# Designing a nanobody against a Gardnerella DUF1828 protein

The target is a DUF1828 domain-containing protein from Gardnerella.

Target sequence: MSASNVAFNIPALLDDYTSWLRESSTVERIGEWNKITLPLPDCSGDDLVFYVRIDRGNSVAFTDDGYIFATLEHKGISIAEKRLERVRCLVRSYGVNITNNGEVTLDTEDSYANALNRYVQALLSFNSMNLDVI

Starting nanobody, numbered sequentially along the chain: EVQLVESGGGLVQPGGSLTLSCAASGFTVSTYNMAWYRQAPGKKRELVAGITDEGSTRYMDSVKGRFTISRDNAKNSVYLQMNSLRAEDTAVYYCARTFGSLFLGSRGLHWGQGTLVTVSS

Modelled complex:
Amino acid sequence: MSASNVAFNIPALLDDYTSWLRESSTVERIGEWNKITLPLPDCSGDDLVFYVRIDRGNSVAFTDDGYIFATLEHKGISIAEKRLERVRCLVRSYGVNITNNGEVTLDTEDSYANALNRYVQALLSFNSMNLDVI
Amino acid sequence: EVQLVESGGGLVQPGGSLTLSCAASGFTVSTYNMAWYRQAPGKKRELVAGITDEGSTRYMDSVKGRFTISRDNAKNSVYLQMNSLRAEDTAVYYCARTFGSLFLGSRGLHWGQGTLVTVSS
Repeated sequence: MSASNVAFNIPALLDDYTSWLRESSTVERIGEWNKITLPLPDCSGDDLVFYVRIDRGNSVAFTDDGYIFATLEHKGISIAEKRLERVRCLVRSYGVNITNNGEVTLDTEDSYANALNRYVQALLSFNSMNLDVI
Repeated sequence: EVQLVESGGGLVQPGGSLTLSCAASGFTVSTYNMAWYRQAPGKKRELVAGITDEGSTRYMDSVKGRFTISRDNAKNSVYLQMNSLRAEDTAVYYCARTFGSLFLGSRGLHWGQGTLVTVSS
């Protein structure tokens, strides 16, 4: 999007935002996975990171490689079975799963944009969850 | 509480072999992903090998074919068999419980105290 000195334009607001989002995001190939960094806050306030693999038949796989659970344990917050059930319920509305060892995953044949949107929403919802109750 | 105790490190000549052991307590090894990391002086800690709760393994390229990660559920322990050792394998080796199956992250892991491996003639 070229810079402009024009008055603020509501129809162009989405264009400006999406251009900024794309320019502020990175993709790094690591083996069969692609590490994606988005300018959105993770559970520590750092940029949001996850991994994507495109499988045969245009299915797509997402994972955070256990980052959220590892971060929580670093903060002294242990995920017990009850707390795990709560976070699973939270993310299931997006079609997202949490494995027994705490990896946040999505495998789907949905369109890539829809899948990415749902996965990001699940991660952000998890990051904002109040887990101080044991 | 989670505890990991590494052992089996030592001084070995190039081309030699060592077996590292990691005894775990406070959790069941077979239900978690486990990994070995190493740190040479002045370097960042790096993944050496990982094993998932389902038994799938992953190795860094420089150790593939030389190192083997395994576990013994009856002893609640994880092992690293290191063969054809080279000078660049000299490092403190750490056992870790991980939450991810890709073994790409190193934050928030439970670590042992480490065991020193020195490969020198």

Every structure and outcome here is a computed prediction, not a laboratory measurement.

1. G100D and G108Y replace glycines in the binder's CDR3 loop. Gly100 grazes the target's Asp65, Gly66 and Glu103, while Gly108 brushes its Ala70 and His74. Are these gain-of-affinity substitutions? No, predicted affinity falls sharply, and the starting design remains the baseline. No reliable pose emerges, but an aspartate beside two target acids could well be repelled.

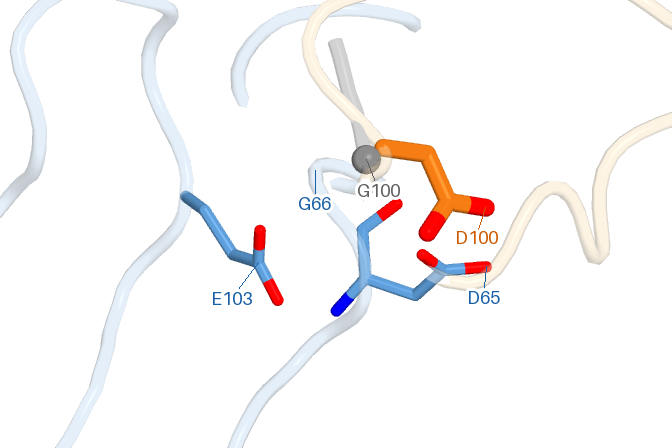
G100D laid onto the baseline pose, with the old residue gray, the new one orange and the target's Asp65, Gly66 and Glu103 blue. Here and below, any dashes link polar atoms that lie close in one sampled model; some don't hold up in repeat predictions, and the text doesn't count them.

2. R97I removes a salt bridge to the target's Glu73, and L102F enlarges a leucine nestled against its Trp33, Tyr51, Thr63 and Asp65. Is binding preserved in this mutant? No, predicted binding is reduced, and the pose is uncertain. Phenylalanine may fit the leucine's space poorly, though either substitution could be responsible.

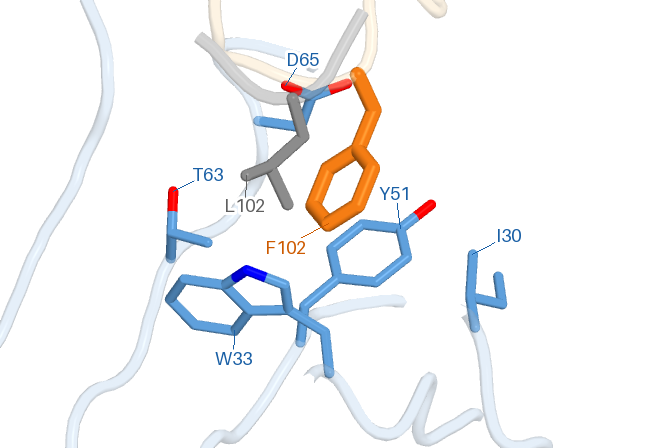
L102F with the target's Trp33, Tyr51, Thr63 and Asp65.

3. F99Q replaces a ring lying against the target's Gly66, Phe69, Ala70 and Glu73. S101H replaces a serine hydrogen-bonded to its Asp65 and Glu103. Would this mutant outcompete the baseline? No, it is predicted to lose. Its placement is unclear, but histidine may be too large to reproduce the serine's bonds.

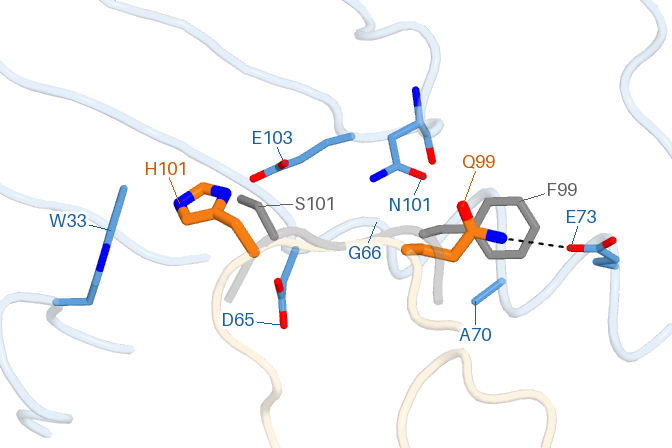
F99Q and S101H with the target's Asp65, Ala70, Glu73 and Glu103.

4. F99K swaps the same ring for lysine, and H110N changes a CDR3 histidine that grazes the target's Glu73. Does this pair gain affinity? No, predicted affinity is about the same, so neither is kept. Lys99 covers the same target residues as the ring and adds a salt bridge to Glu73, while Asn110 makes no lasting contact. Lysine's long hydrocarbon stem can apparently stand in for the ring.

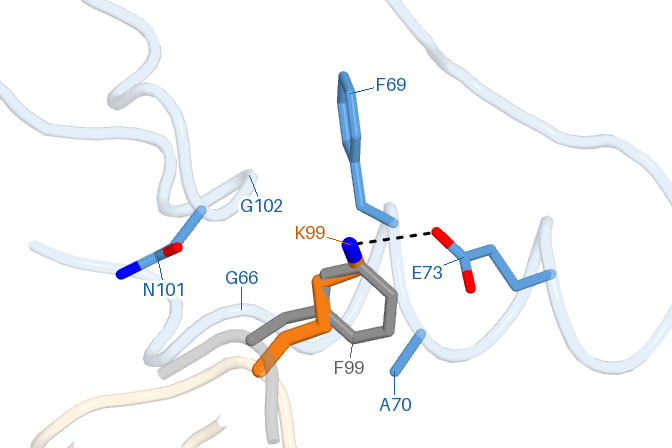
F99K with the target's Gly66, Phe69, Ala70 and Glu73.

5. N33Y replaces a CDR1 asparagine hydrogen-bonded to the target's Asn101, and G100S adds a small side chain near its Asp65. Does binding survive intact? No, it is predicted to weaken, with no dependable pose. The cost could come from losing the hydrogen bond, crowding position 100, or both.

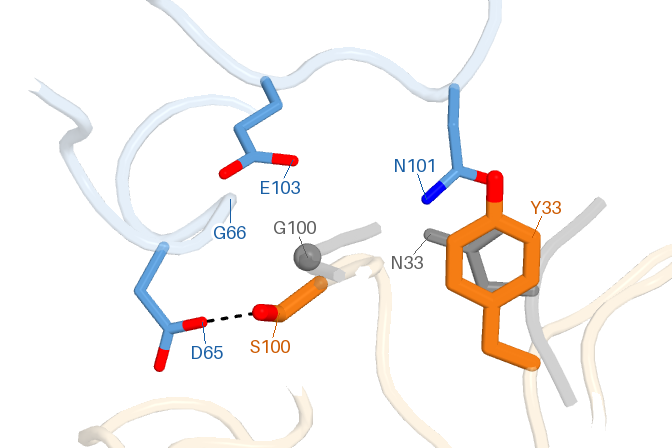
G100S and N33Y with the target's Asp65, Gly66, Asn101 and Glu103.

6. Y32R changes a CDR1 residue with no regular target contact, and R97E reverses the charge that pairs with the target's Glu73. Would this mutant beat the baseline? Plausibly not: they look evenly matched in prediction, and the baseline stays. Neither new residue holds on to the target, but the binder's Leu109 now rests against Glu73. The salt bridge seems dispensable, or at least replaceable.

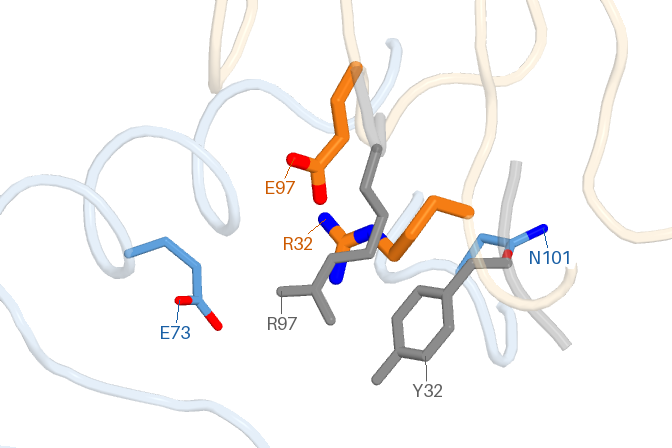
R97E and Y32R with the target's Glu73 and Asn101.

7. F103I and G105A alter CDR3 beside the target's Asp65, which hydrogen-bonds to the binder's Phe103 backbone and brushes its Gly105. Do these substitutions raise affinity? No, they lower predicted affinity. With no trustworthy pose, contacts cannot explain the loss, though a branched isoleucine or the loss of a flexible glycine might reshape the loop.

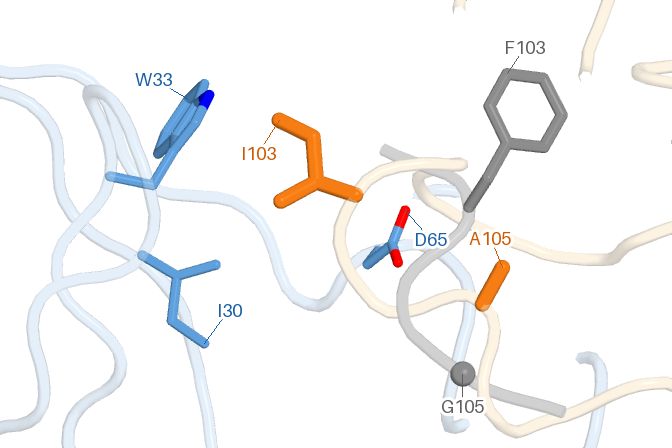
F103I and G105A laid onto the baseline pose, with the target's Ile30, Trp33 and Asp65.

8. G100K puts lysine near the target's Asp65 and Glu103. L104R replaces a leucine that leans on its Tyr51 and bonds to Asp65 through the backbone. Is binding preserved? No, predicted binding is greatly reduced, and the pose is unresolved. Positive charge might seem suited to an acidic surface, but added bulk or lost hydrophobic packing may outweigh it.

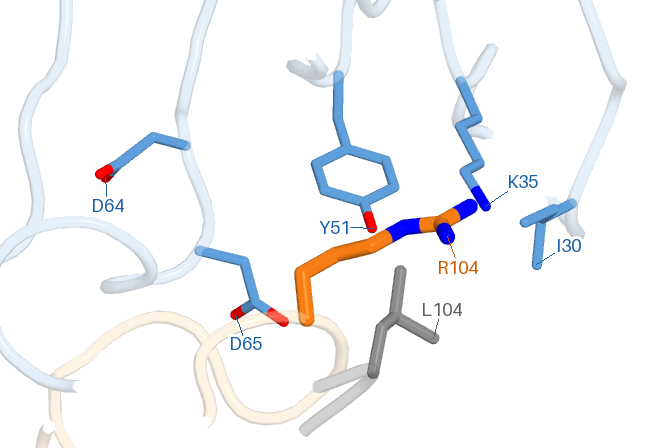
L104R laid onto the baseline pose, with the target's Ile30, Lys35, Tyr51 and Asp65.

9. G100K now comes with R107V, which removes an arginine that forms a salt bridge with the target's Asp46 and both touches and hydrogen-bonds to its Tyr67. Would this mutant outcompete the baseline? No, it is expected to lose badly, and it has no convincing pose. Lys100 is a suspect shared with the previous mutant, although valine also lacks the arginine's reach and charge.

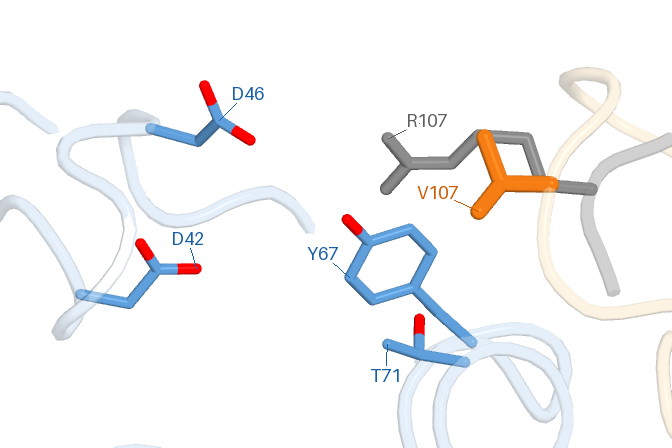
R107V with the target's Asp42, Asp46, Tyr67 and Thr71.

10. F99I shrinks the side chain on the target's helix around Phe69, and L102G removes the one against its Trp33 and Tyr51. Is this a gain-of-affinity pair? No, computed affinity drops. The binder cannot be placed with confidence, plausibly because both substitutions take away packing surface.

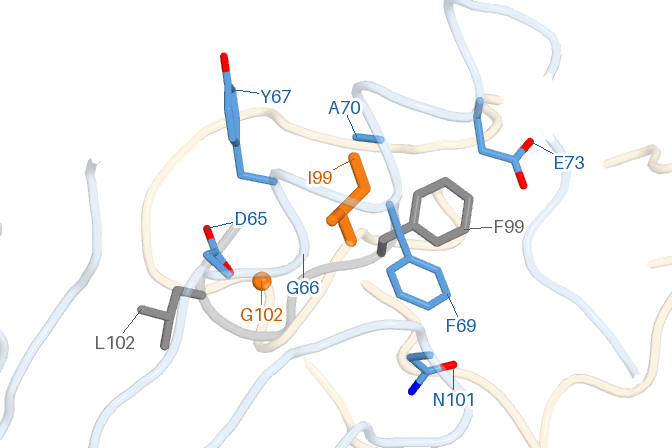
F99I and L102G with the target's Asp65, Phe69, Ala70 and Glu73.

11. S101Y and R107W put large aromatics in place of the serine bonded to the target's Glu103 and the arginine on its Tyr67. Does binding hold up? No, it is predicted to decline, and the pose is doubtful. Tyrosine may not fit the serine's niche, and tryptophan cannot form a salt bridge.

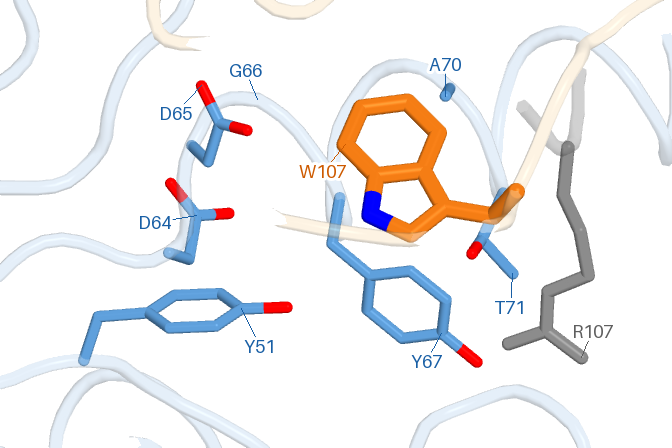
R107W with the target's Asp65, Tyr67, Ala70 and Thr71.

12. D53F replaces a CDR2 aspartate hydrogen-bonded to the target's Asn101, and G105K replaces a glycine that skims its Asp65. Would this mutant displace the baseline? Probably not: predicted binding is about equal, and neither substitution is carried forward. Phe53 rests against Asn101, perhaps making up for the hydrogen bond, while Lys105 finds no stable partner. Position 105 evidently need not be glycine.

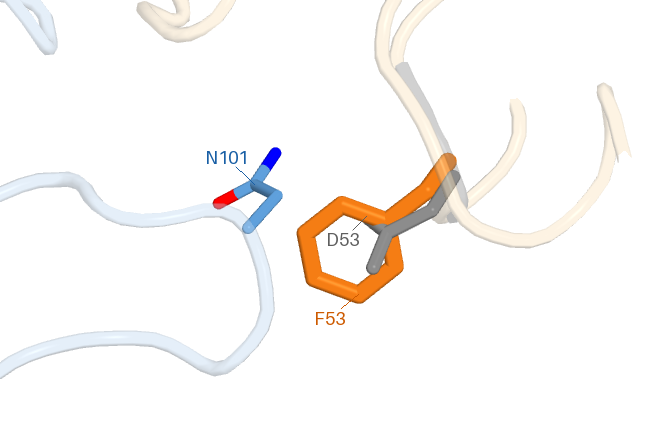
D53F with the target's Asn101.

13. S101G removes the hydroxyl that bonds to the target's Glu103, and G108D adds an acid where glycine brushes its Ala70 and His74. Do these substitutions improve affinity? No, predicted affinity falls steeply. No clear pose results, but a lost hydrogen bond and crowding against the target's helix are both plausible causes.

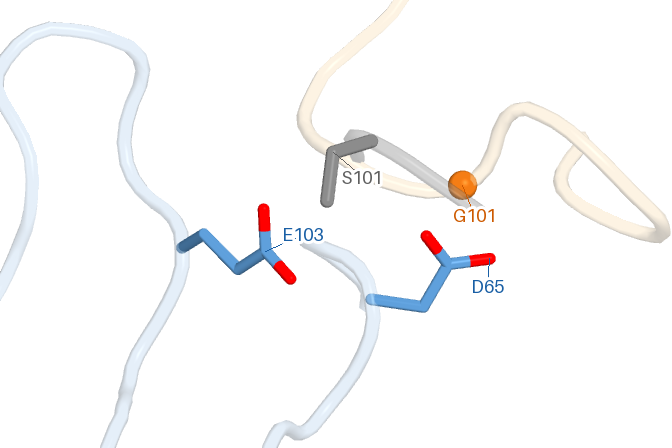
S101G laid onto the baseline pose, with the target's Asp65 and Glu103.

14. S101E and L104E put glutamates at two positions whose backbones bond to the target's Asp65. Is binding maintained? No, it is predicted to be much weaker. The pose is unreliable, but repulsion from the target's Asp65 and Glu103 seems likely, as does poorer packing against its Tyr51.

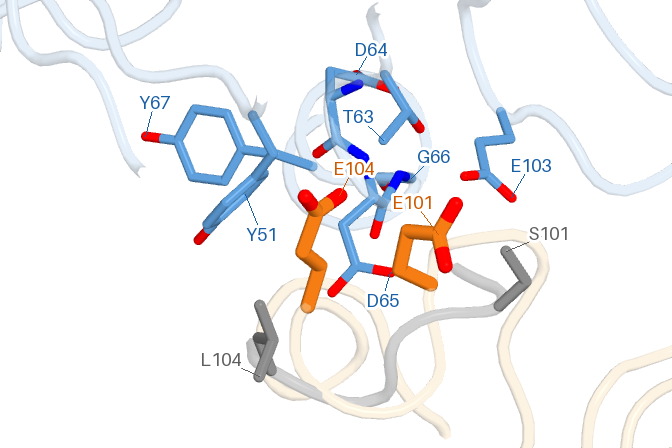
S101E and L104E laid onto the baseline pose, with the target's Tyr51, Asp64, Asp65 and Glu103.

15. S106D and L109F change two CDR3 residues that have no consistent contact with the target. Would this mutant outcompete the baseline? Yes, it is predicted to win by a wide margin, and it becomes the new baseline. Asp106 lies against the target's Lys35, forms a salt bridge with it and hydrogen-bonds to its Tyr51, while Phe109 makes no lasting contact here. The new charge pair may help, but neither substitution is tested alone.

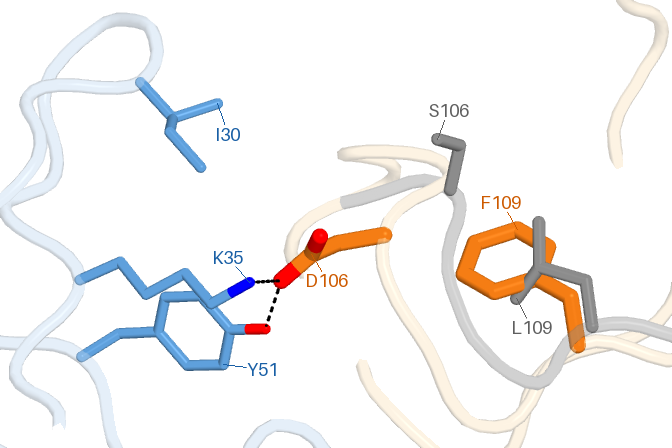
S106D and L109F, with the earlier binder laid onto the new pose beside the target's Ile30, Lys35 and Tyr51.

16. S56R changes a CDR2 serine with no regular contact, and F99Y adds a hydroxyl to the ring beside the target's Glu73. Are these gain-of-affinity substitutions? Yes, predicted affinity improves, and both join the baseline. Tyr99 keeps the ring's packing and hydrogen-bonds to Glu73, a plausible source of the gain, though Arg56 could contribute without a direct contact. Elsewhere, the binder's Arg107 gains packing against the target's Ala70, and the binder's Asp53 loses its bond to the target's Asn101.

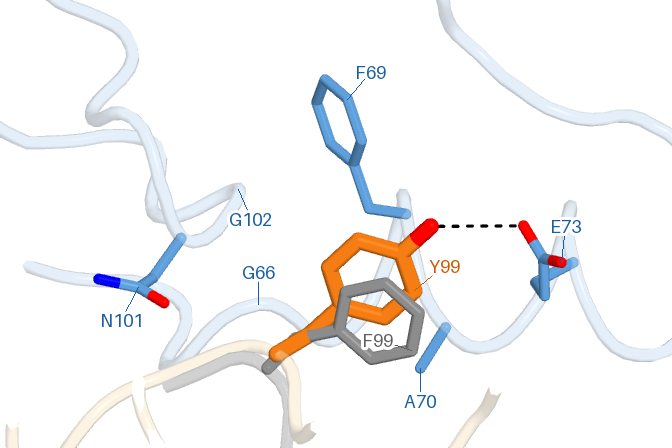
F99Y with the target's Gly66, Phe69, Ala70 and Glu73.

17. L102D puts an acid in place of the leucine against the target's Trp33, Tyr51 and Asp65. D106N neutralizes an aspartate that no longer holds a steady contact in this baseline. Is binding preserved? No, predicted binding is greatly reduced. Asp102 keeps only the Trp33 contact and sits near the target's Glu103, suggesting both lost packing and repulsion, while Asn106 has no partner. The binder's Asn33 and Tyr99 also lose contacts, and gains at its Asp53, Arg97 and Leu104 apparently do not compensate.

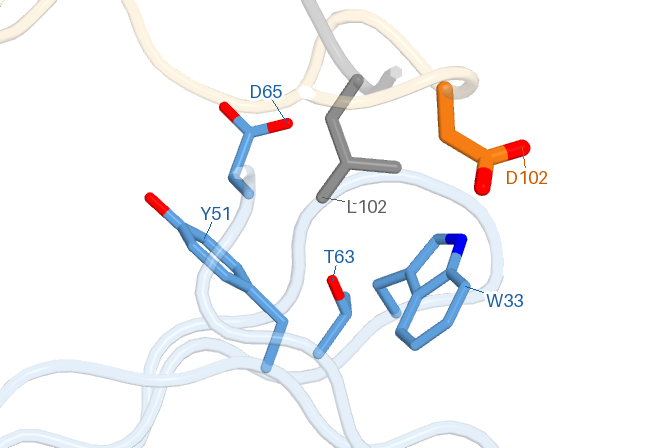
L102D with the target's Trp33, Tyr51, Thr63 and Asp65.

18. T98N changes a CDR3 threonine that grazes the target's Asn101, and G100L replaces a glycine now bonded to that residue backbone to backbone. Would this mutant beat the baseline? No, it is predicted to lose heavily, with no credible pose. As in the other mutants at position 100, a side chain may block the loop's close approach.

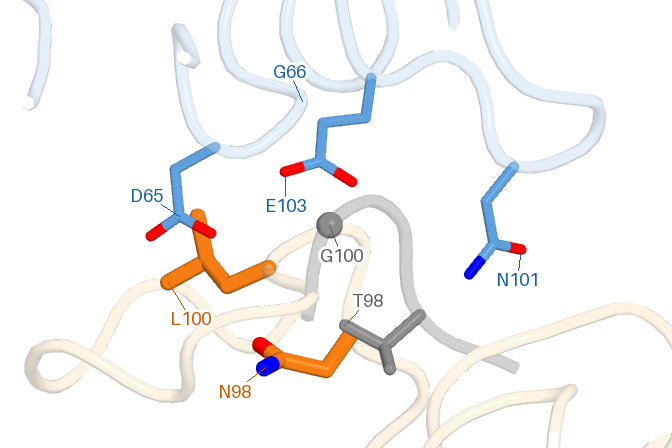
G100L and T98N with the target's Asp65, Gly66, Asn101 and Glu103.

The best design overall carries S56R, F99Y, S106D and L109F. It is predicted to bind far better than the start, with moderate confidence in the modelled interface.

Final sequence: EVQLVESGGGLVQPGGSLTLSCAASGFTVSTYNMAWYRQAPGKKRELVAGITDEGRTRYMDSVKGRFTISRDNAKNSVYLQMNSLRAEDTAVYYCARTYGSLFLGDRGFHWGQGTLVTVSS

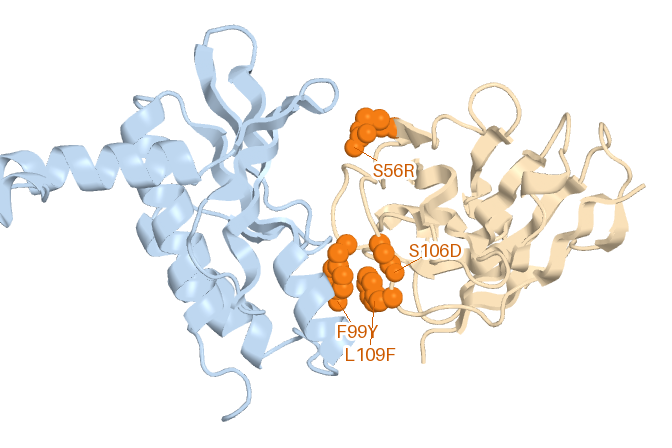
The whole final complex, with the target pale blue, the binder pale orange and the side chains that differ from the start as orange spheres.

The predictions favor a binder whose CDR3 combines hydrophobic packing with hydrogen bonds to the target's acids. Position 99 suits a side chain that can lie along the target's helix at Phe69 and Ala70. Tyrosine does so while bonding to the target's Glu73, and lysine appears tolerated. Leucines suit positions 102 and 104, where together they cover the target's Ile30, Trp33 and Tyr51.

Small residues are favored at positions 100 and 101. The binder's Gly100 joins its Asn33 in holding the target's Asn101, and the binder's Ser101 bonds to the target's Asp65 and Glu103. Every mutant that alters either small residue fares worse, though always with a second substitution present. Arginine suits position 107, where it ends up paired with the target's Asp65 and resting on its Tyr67 and Ala70.

The largest predicted gain comes from two positions that begin without contacts, so the binder's Asp106 and Phe109 are worth keeping together. In the final model, Phe109 lies against the target's Glu73 and Asp106 has no stable partner, which leaves their shares unresolved. Binder positions 32, 53, 97 and 110 look more forgiving. The predictions argue against adding side chains at 100 and perhaps 108, placing acids at 100 to 102, and trading either leucine for a charged residue.